The target is an NAD-binding protein from Hyphomicrobiales.

Target sequence, possibly one domain of the protein: MTKLINNVLTVSNLRNIVEAFALAKAAGVDLRALQGALAHSSGGSFILQAIGHKIGPGIAEHIAALNRKDVHAFAEAMRARGLDPATIEEWAISGPDGLPALVNAMTVPTS

Starting minibinder sequence: SLERRLSRYMDADEIDTAFEILRADGGSPQAIEDALEFVVLRLWRDREQKEVNQRDGAPEVRSKSDDELKALAEELLAEMQAAVAAE

Computed backbone of the complex, before any changes:
């Protein structure tokens, strides 16, 4: 149970990052600088710090596919228990689609 | 066995993904680098989870450094490459 909950929270955080960073980019914010500024802030997360660091362009779509499976696994486990996961499932499921673009935007070009 | 060693760090879907990455583009140098990155990510996740468990009172074993994680990932990748070559 803990793994399922951890994973759906991770993908939900990814969706939050995708949505917030799209607006920050449109507002002219440097996304790499924003990532760094959030490293020790209450709005930070493990997944935010992995993007462009541990998750590079070559594995981003593979990670996204696994993240979609994690949301489905959580939702299936909740429905099997007679629980309704719709709110978090509907929010989280689109997050992985934005991961490749974020990885590309936040991969450091100086190497 | 290799599968047993990998299962310590990854579930079946993640292991399948790691091999899918490794086999990409006919086993190109880029595919090898990507597979290494994927394995490193999984070892990093495992270290983070074990550190949480240790804070909850699980005993003892010292967490691997980043260099130790990379060395283990390289060892696992070499075994994966050997397994692919034996196919």
């Amino acid at each position: 149970m803990t793994k399922l909950i951890n994973n759906v929270l991770t993908v939900s955080n990814l969706r939050n990052i995708v949505e917030a960073f799209a607006l920050a980019k449109a507002a002219g914010v440097d996304l790499r600088a924003l990532q760094g500024a959030l490293a020790h802030s209450s709005g930070g997360s493990f997944i935010l710090q992995a993007i462009g660091h541990k998750i590079g362009p070559g594995i981003a779509e593979h990670i996204a596919a696994l993240n979609r499976k994690d949301v489905h696994a959580f939702a299936e486990a909740m429905r099997a228990r007679g629980l309704d996961p719709a709110t978090i499932e509907e929010w989280a499921i689109s997050g992985p689609d934005g991961l490749p673009a974020l990885v590309n935007a936040m991969t450091v070009p100086t190497s | 066995s290799l599968e047993r060693r990998l299962s310590r760090y990854m579930d079946a879907d993640e292991i399948d993904t790691a091999f899918e990455i490794l086999r990409a583009d006919g086993g190109s140098p880029q595919a090898i680098e990507d597979a290494l990155e994927f394995v490193v990510l999984r070892l990093w996740r495992d270290r983070e989870q074990k550190e949480v468990n240790q804070r909850d009172g699980a005993p003892e074993v010292r967490s691997k450094s980043d260099d130790e994680l990379k060395a283990l990932a390289e060892e696992l990748l070499a075994e994966m490459q050997a397994a692919v070559a034996a196919e």

Nothing here is measured experimentally; structures and binding effects alike are computational predictions.

Step 1. If the binder undergoes E33R, its complex with the target is predicted to form more readily. The substitution reverses a charge on helix 3, where neither Glu33 nor Arg33 holds a steady target contact. Elsewhere, binder Asp11 gains packing against target Lys3, and binder Trp44 against target Gln49, so the benefit may be indirect. E33R enters the template, the best design so far, on which each new variant is built.

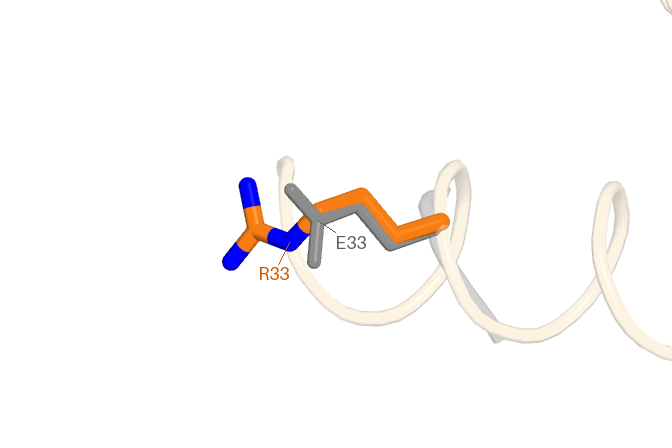
E33R, with the old side chain gray and the new one orange; target residues, blue in close-ups, are too distant to appear here. In every panel, a dashed line is a polar contact in that particular model; the description keeps to bonds found in a majority of the models.

Step 2. Mutant W44L; predicted target binding is greatly diminished. On binder helix 3, Trp44 spreads its indole across target Phe46, Gln49, Ala50 and Lys54, whereas Leu44 reaches only Lys54. Binder Leu41 picks up target Phe46, but this apparently cannot replace a broad aromatic surface. The template keeps Trp44.

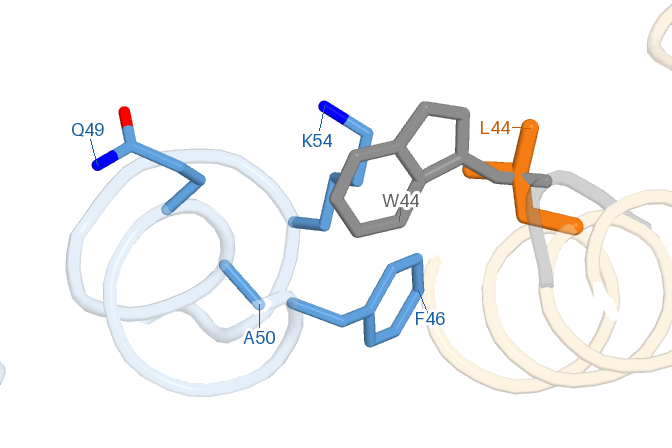
W44L beside target Phe46, Gln49, Ala50 and Lys54.

Step 3. Carrying I21L+E37L+W44F, the binder is predicted to bind the target far less readily. In the template, Ile21 on helix 2 touches target His62, Glu37 on helix 3 hydrogen-bonds to the backbone of target Gly56, and Trp44 covers the patch around target Phe46. The variant cannot be placed on the target reliably, so its contacts are unknown and no single substitution can be blamed. All three are dropped.

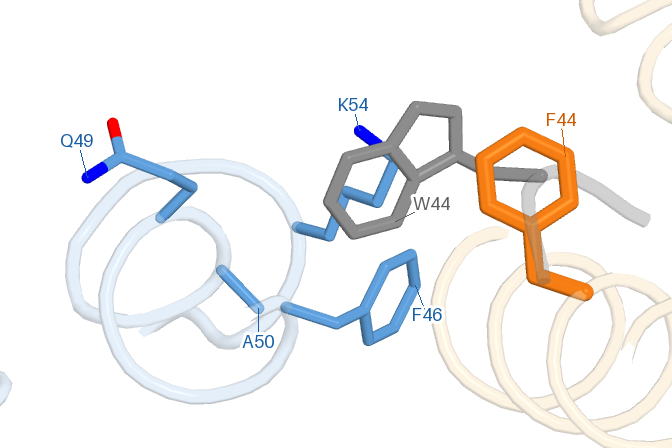
W44F with target Phe46, Gln49, Ala50 and Lys54.

Step 4. With T17S, the binder may well bind much less avidly, according to the prediction. Thr17 on binder helix 2 rests against target His62 and Leu66. Serine keeps the hydroxyl but lacks the methyl, and it loses Leu66. The salt bridge from binder Asp11 to target Lys3 also goes, suggesting that this small methyl helps seat the helix. Thr17 stays.

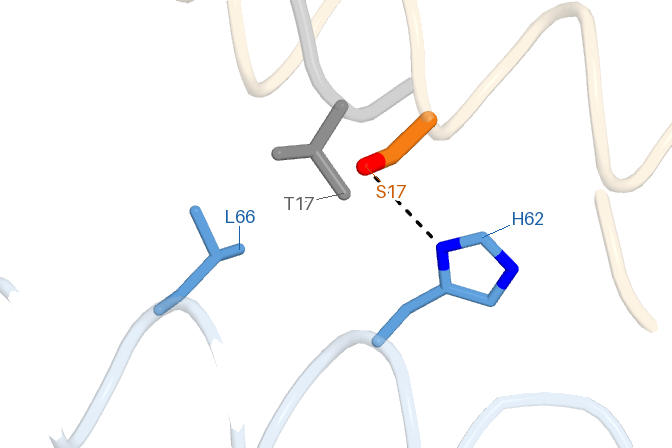
T17S next to target His62 and Leu66.

Step 5. One would expect the L41V variant to bind far more weakly than the template. Leu41 on binder helix 3 reaches target Lys54, Ile55 and Ile63, while the shorter valine misses both isoleucines. Binder Arg45 gains a hydrogen bond to target Asn7 and a salt bridge to target Asp70, but these seem a poor exchange for hydrophobic packing. Leu41 is retained.

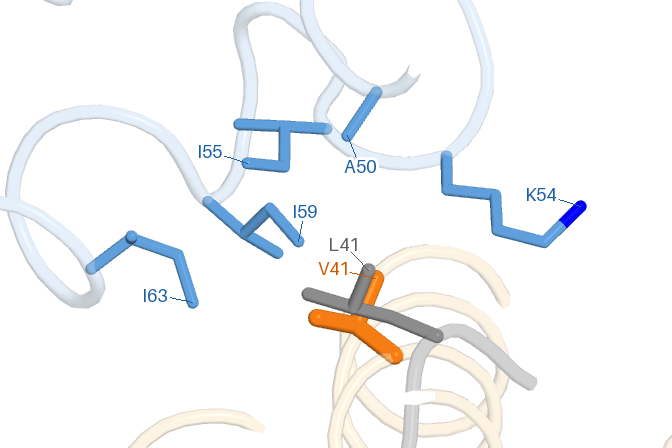
L41V among target Ala50, Lys54, Ile55, Ile59 and Ile63.

Step 6. The D11Y variant's engagement with the target is predicted to fade. Asp11, in a binder loop, forms a salt bridge with target Lys3; tyrosine still lies against that lysine but offers no negative charge. Binder Asp13 also comes near the like-charged target Asp70. Both changes plausibly contribute, and the template is unchanged.

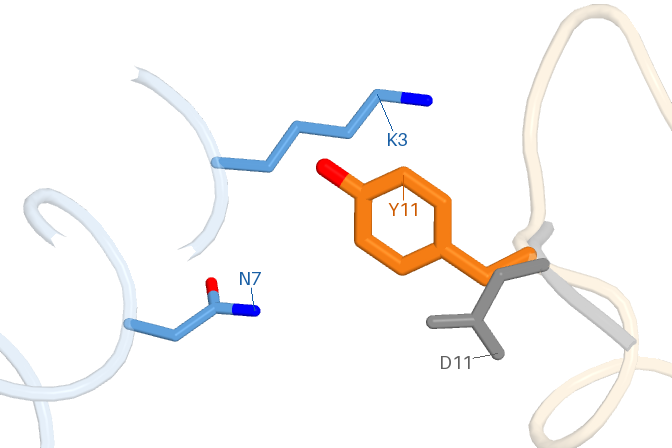
D11Y with target Lys3 and Asn7.

Step 7. If the binder undergoes T17Q+W44M+R45I, the complex is expected to form far less readily. Binder Gln17 preserves the contacts with target His62 and Leu66, and Ile45 on helix 3 touches target Phe46 as Arg45 did. Met44, however, keeps only target Lys54 of the tryptophan's partners. The resemblance to W44L makes position 44 the likeliest cause, though this variant does not isolate it. None is kept.

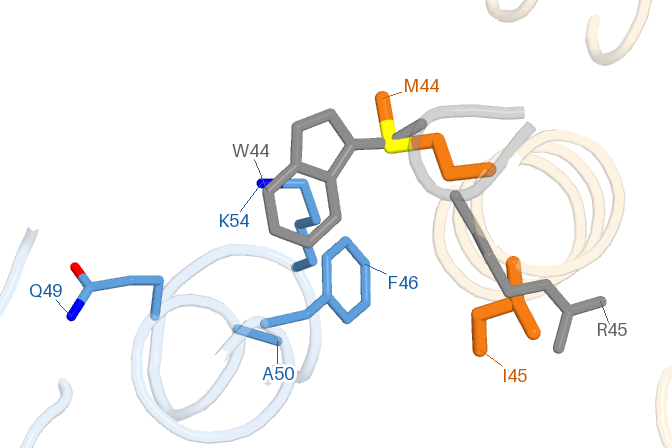
W44M and R45I near target Phe46, Gln49, Ala50 and Lys54.

Step 8. Mutant D13S+E20H+R45H; computed binding is sharply diminished. On binder helix 2, Ser13 replaces a salt bridge to target Lys69 with a hydrogen bond and packing, and His20 only grazes target His62, against which Glu20 rested. Binder His45 leaves target Phe46 for a marginal contact with target Asn6. These losses may add up, but their shares are unknown. The template stands.

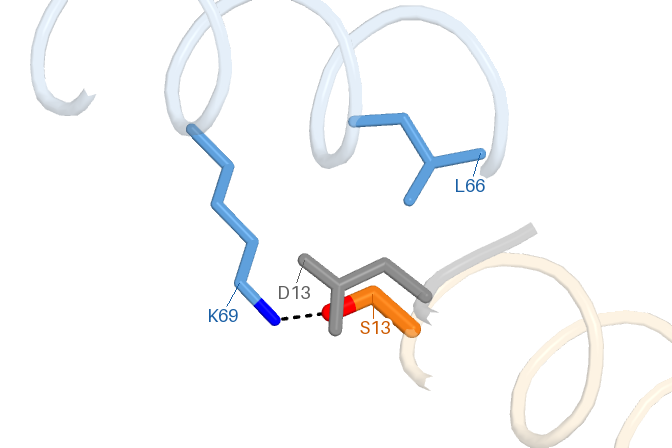
D13S beside target Leu66 and Lys69.

Step 9. Given T17I+I21T+R42I, the modelled binder now binds much less readily. Binder Ile17 still meets target His62 and Leu66, but the smaller, more polar Thr21 only brushes target Ile59 and His62. On helix 3, Ile42 loses the arginine's faint contacts with target Ile63 and Leu66. Binder Glu37 also lets go of target Gly56 and Ile59, so the disturbance appears to spread beyond the substituted sites. The set is discarded.

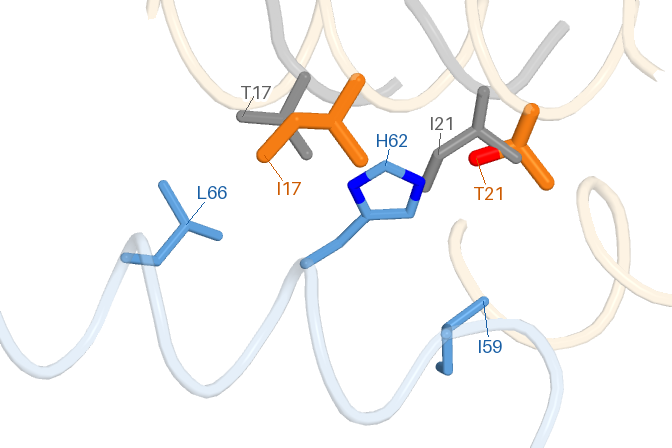
T17I and I21T facing target Ile59, His62 and Leu66.

Step 10. With D11Q+D13R+D34E, the binder is predicted to bind far less avidly. The substitutions remove the acids that pair with target Lys3 and Lys69, and lengthen the helix 3 residue lying against target Gly58. No dependable arrangement of the complex emerges, so lost charge complementarity is an inference from the old contacts alone. The template keeps all three aspartates.

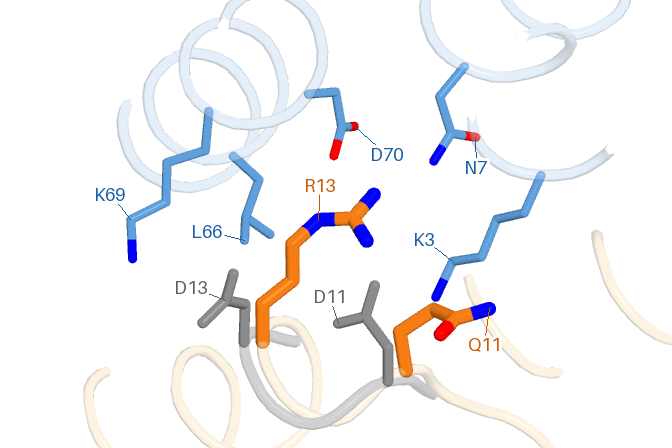
D13R and D11Q, laid onto the template's pose, with target Lys3, Asn7, Leu66, Lys69 and Asp70.

Step 11. One would expect D11W to bind more weakly than the template. Like tyrosine, Trp11 touches target Lys3 without a salt bridge. Binder Asp13 takes over that pairing but also approaches the acidic target Asp70. Meanwhile, binder Glu14 loses target Leu66 and binder Thr17 loses target His62, suggesting that the bulky ring shifts helix 2. Asp11 remains.

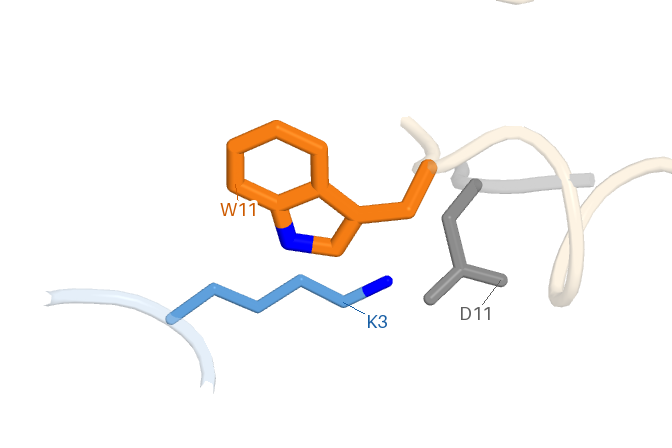
D11W against target Lys3.

Step 12. The D11S+E14K+R42K variant's predicted engagement fades steeply. Binder Ser11 has no lasting hold on the target, and Lys14 on helix 2, though still against target Leu66, puts a positive charge near target Lys3. Binder Lys42 stays peripheral, as the arginine was. Turning attraction to Lys3 into repulsion is a plausible joint cause, and nothing is carried forward.

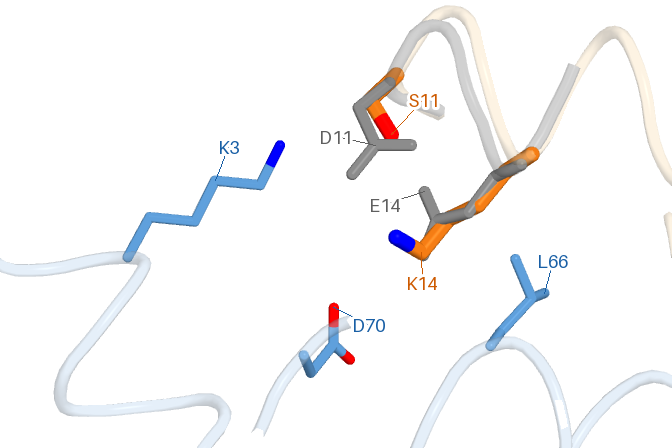
E14K and D11S with target Lys3, Leu66 and Asp70.

Step 13. If the binder undergoes D13E+E37W+L41V, the complex is predicted to form much less readily. Its geometry is too uncertain for new contacts to be read. L41V is already costly alone, and tryptophan may fit poorly where binder Glu37 meets the backbone of target Gly56. Whether the longer Glu13 could still pair with target Lys69 is unresolved. The template is unchanged.

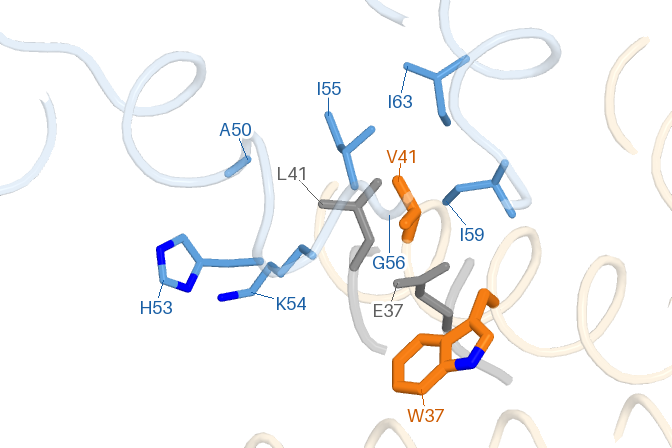
L41V and E37W amid target Ala50, His53, Lys54, Ile55, Gly56, Ile59 and Ile63.

Step 14. Mutant V40E; predicted target binding is roughly preserved. On binder helix 3, Val40 lies against target Lys54, and Glu40 forms a salt bridge with it instead. Binder Glu37 also gains packing with that lysine, and binder Leu41 with target Phe46. The cost of stripping water from the charges may cancel these gains. With no clear advantage, Val40 stays.

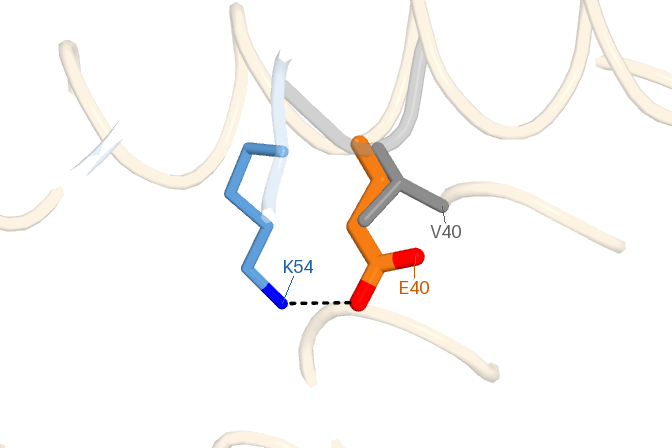
V40E beside target Lys54.

Step 15. Bearing E37T, the binder is computed to bind far less readily. Binder Glu37 hydrogen-bonds to the backbone of Gly56 and touches Ile59, both in a target loop. Threonine contacts only target Lys54, probably because it is too short to reach the same spot. Binder Trp44 also loses target Gln49 and Ala50, and new contacts, including a salt bridge from binder Arg45 to target Asp70, do not compensate. The substitution is dropped.

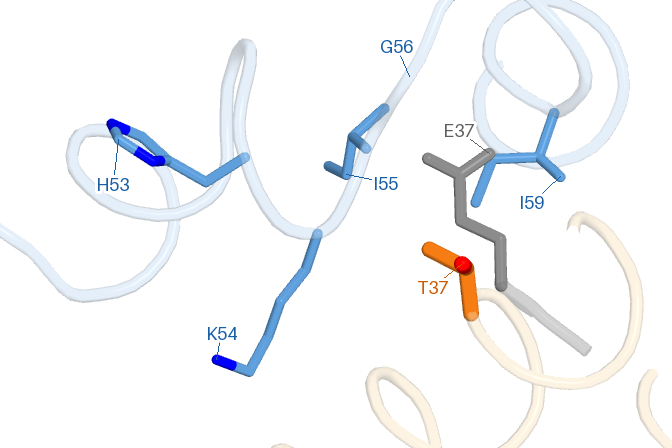
E37T by target His53, Lys54, Ile55, Gly56 and Ile59.

Step 16. With D11R, the modelled binder may well bind much less avidly. Arg11 abandons target Lys3 for a salt bridge with target Asp70. Along binder helix 3, Leu41, Trp44 and Arg45 lose target Lys54, Gln49 and Phe46, respectively. The new pairing may pull the binder out of register, which would explain a larger penalty than with the neutral aromatics. Asp11 is kept.

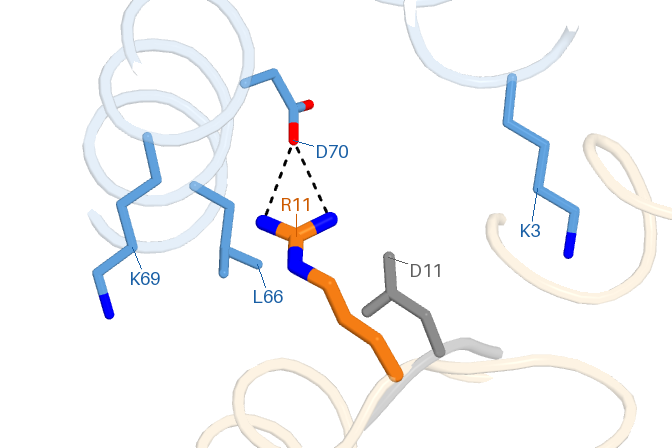
D11R with target Lys3, Leu66, Lys69 and Asp70.

Step 17. One would expect E37Q+R42M+P59E to bind more tightly than the template. Binder Gln37 has glutamate's reach, retains target Ile59 and the hydrogen bond to the Gly56 backbone, and adds packing against target Lys54. Length and hydrogen bonding thus seem to matter more here than charge. Binder Met42 gives up only marginal contacts, and loop position 59 has no steady contact before or after. The gain cannot be assigned to any one substitution, and all three enter the template.

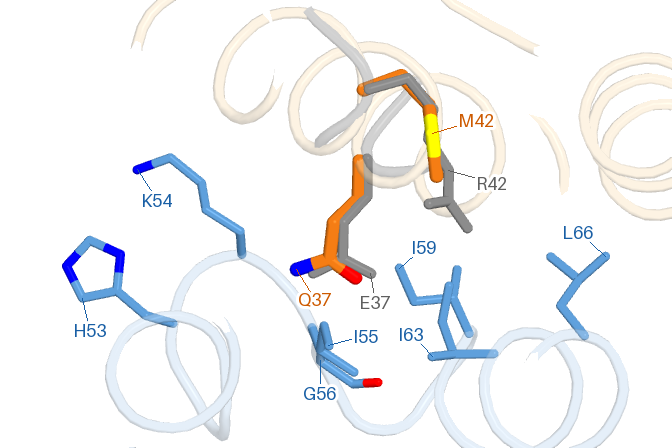
E37Q and R42M with target His53, Lys54, Ile55, Gly56, Ile59, Ile63 and Leu66.

Step 18. The E14Y variant's engagement is expected to fade relative to the new template. Like Glu14, binder Tyr14 leans on target Leu66, and it adds a hydrogen bond to target Asp70. These contacts do not explain the decline, although the missing negative charge may matter. Glu14 stays.

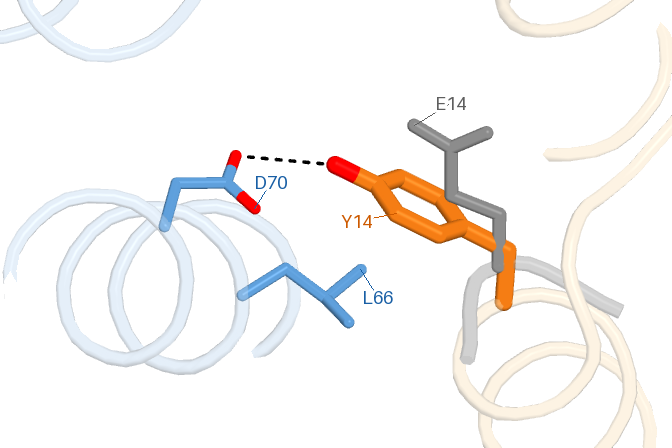
E14Y near target Leu66 and Asp70.

Step 19. If the binder undergoes E14K, the complex is predicted to form far less readily. Lys14 still touches target Leu66, but binder Asp11 loses its salt bridge to target Lys3, and binder Thr17 and Val40 part from target Leu66 and Lys54, respectively. A neutral replacement hurts and a positive one hurts more, which suggests that this stretch of the binder benefits from being acidic. The substitution is not kept.

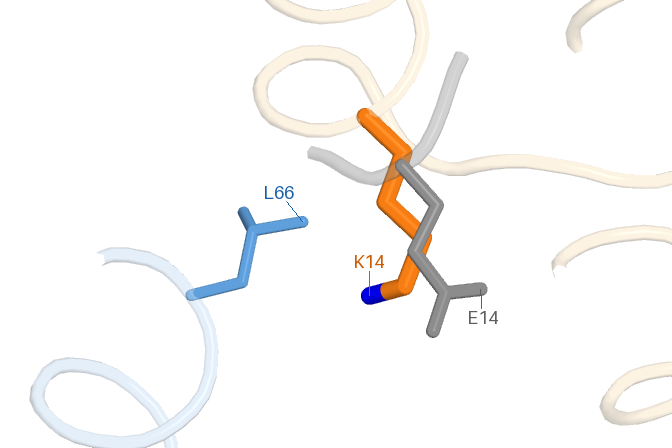
E14K beside target Leu66.

The best design overall carries E33R+E37Q+R42M+P59E. It is predicted to bind far better than the starting design, and its interface is modelled with confidence.

Final sequence: SLERRLSRYMDADEIDTAFEILRADGGSPQAIRDALQFVVLMLWRDREQKEVNQRDGAEEVRSKSDDELKALAEELLAEMQAAVAAE

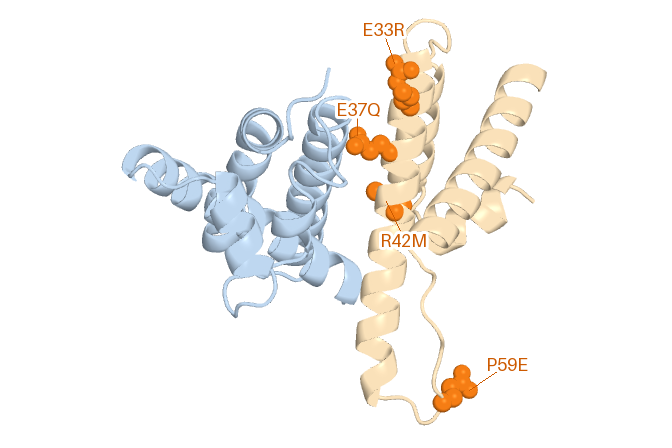
The whole final complex, with the target pale blue, the binder pale orange and side chains that differ from the start as orange spheres.

Against this target, the predictions favor large hydrophobic side chains on binder helix 3: tryptophan at 44 to span target Phe46, Gln49, Ala50 and Lys54, and leucine at 41 to reach target Ile55 and Ile63. Binder Phe38, never varied, covers target Ile59, Ile63 and Leu66. Position 37 appears to need a polar side chain long enough to hydrogen-bond to the target's Gly56 backbone, such as glutamine or glutamate, while position 40 accepts valine or glutamate.

On and just before binder helix 2, they favor Thr17 against target His62 and Leu66, Asp11 paired with target Lys3, and an acid at 14. Keeping binder Asp13, Glu20 and Ile21 looks prudent, though each is changed only in combination. They disfavor smaller side chains at 17, 37, 41 and 44, and loss of the negative charge at 11 or 14, above all its reversal. A new salt bridge or hydrogen bond to target Asp70 brings no predicted gain when it comes at the expense of these features.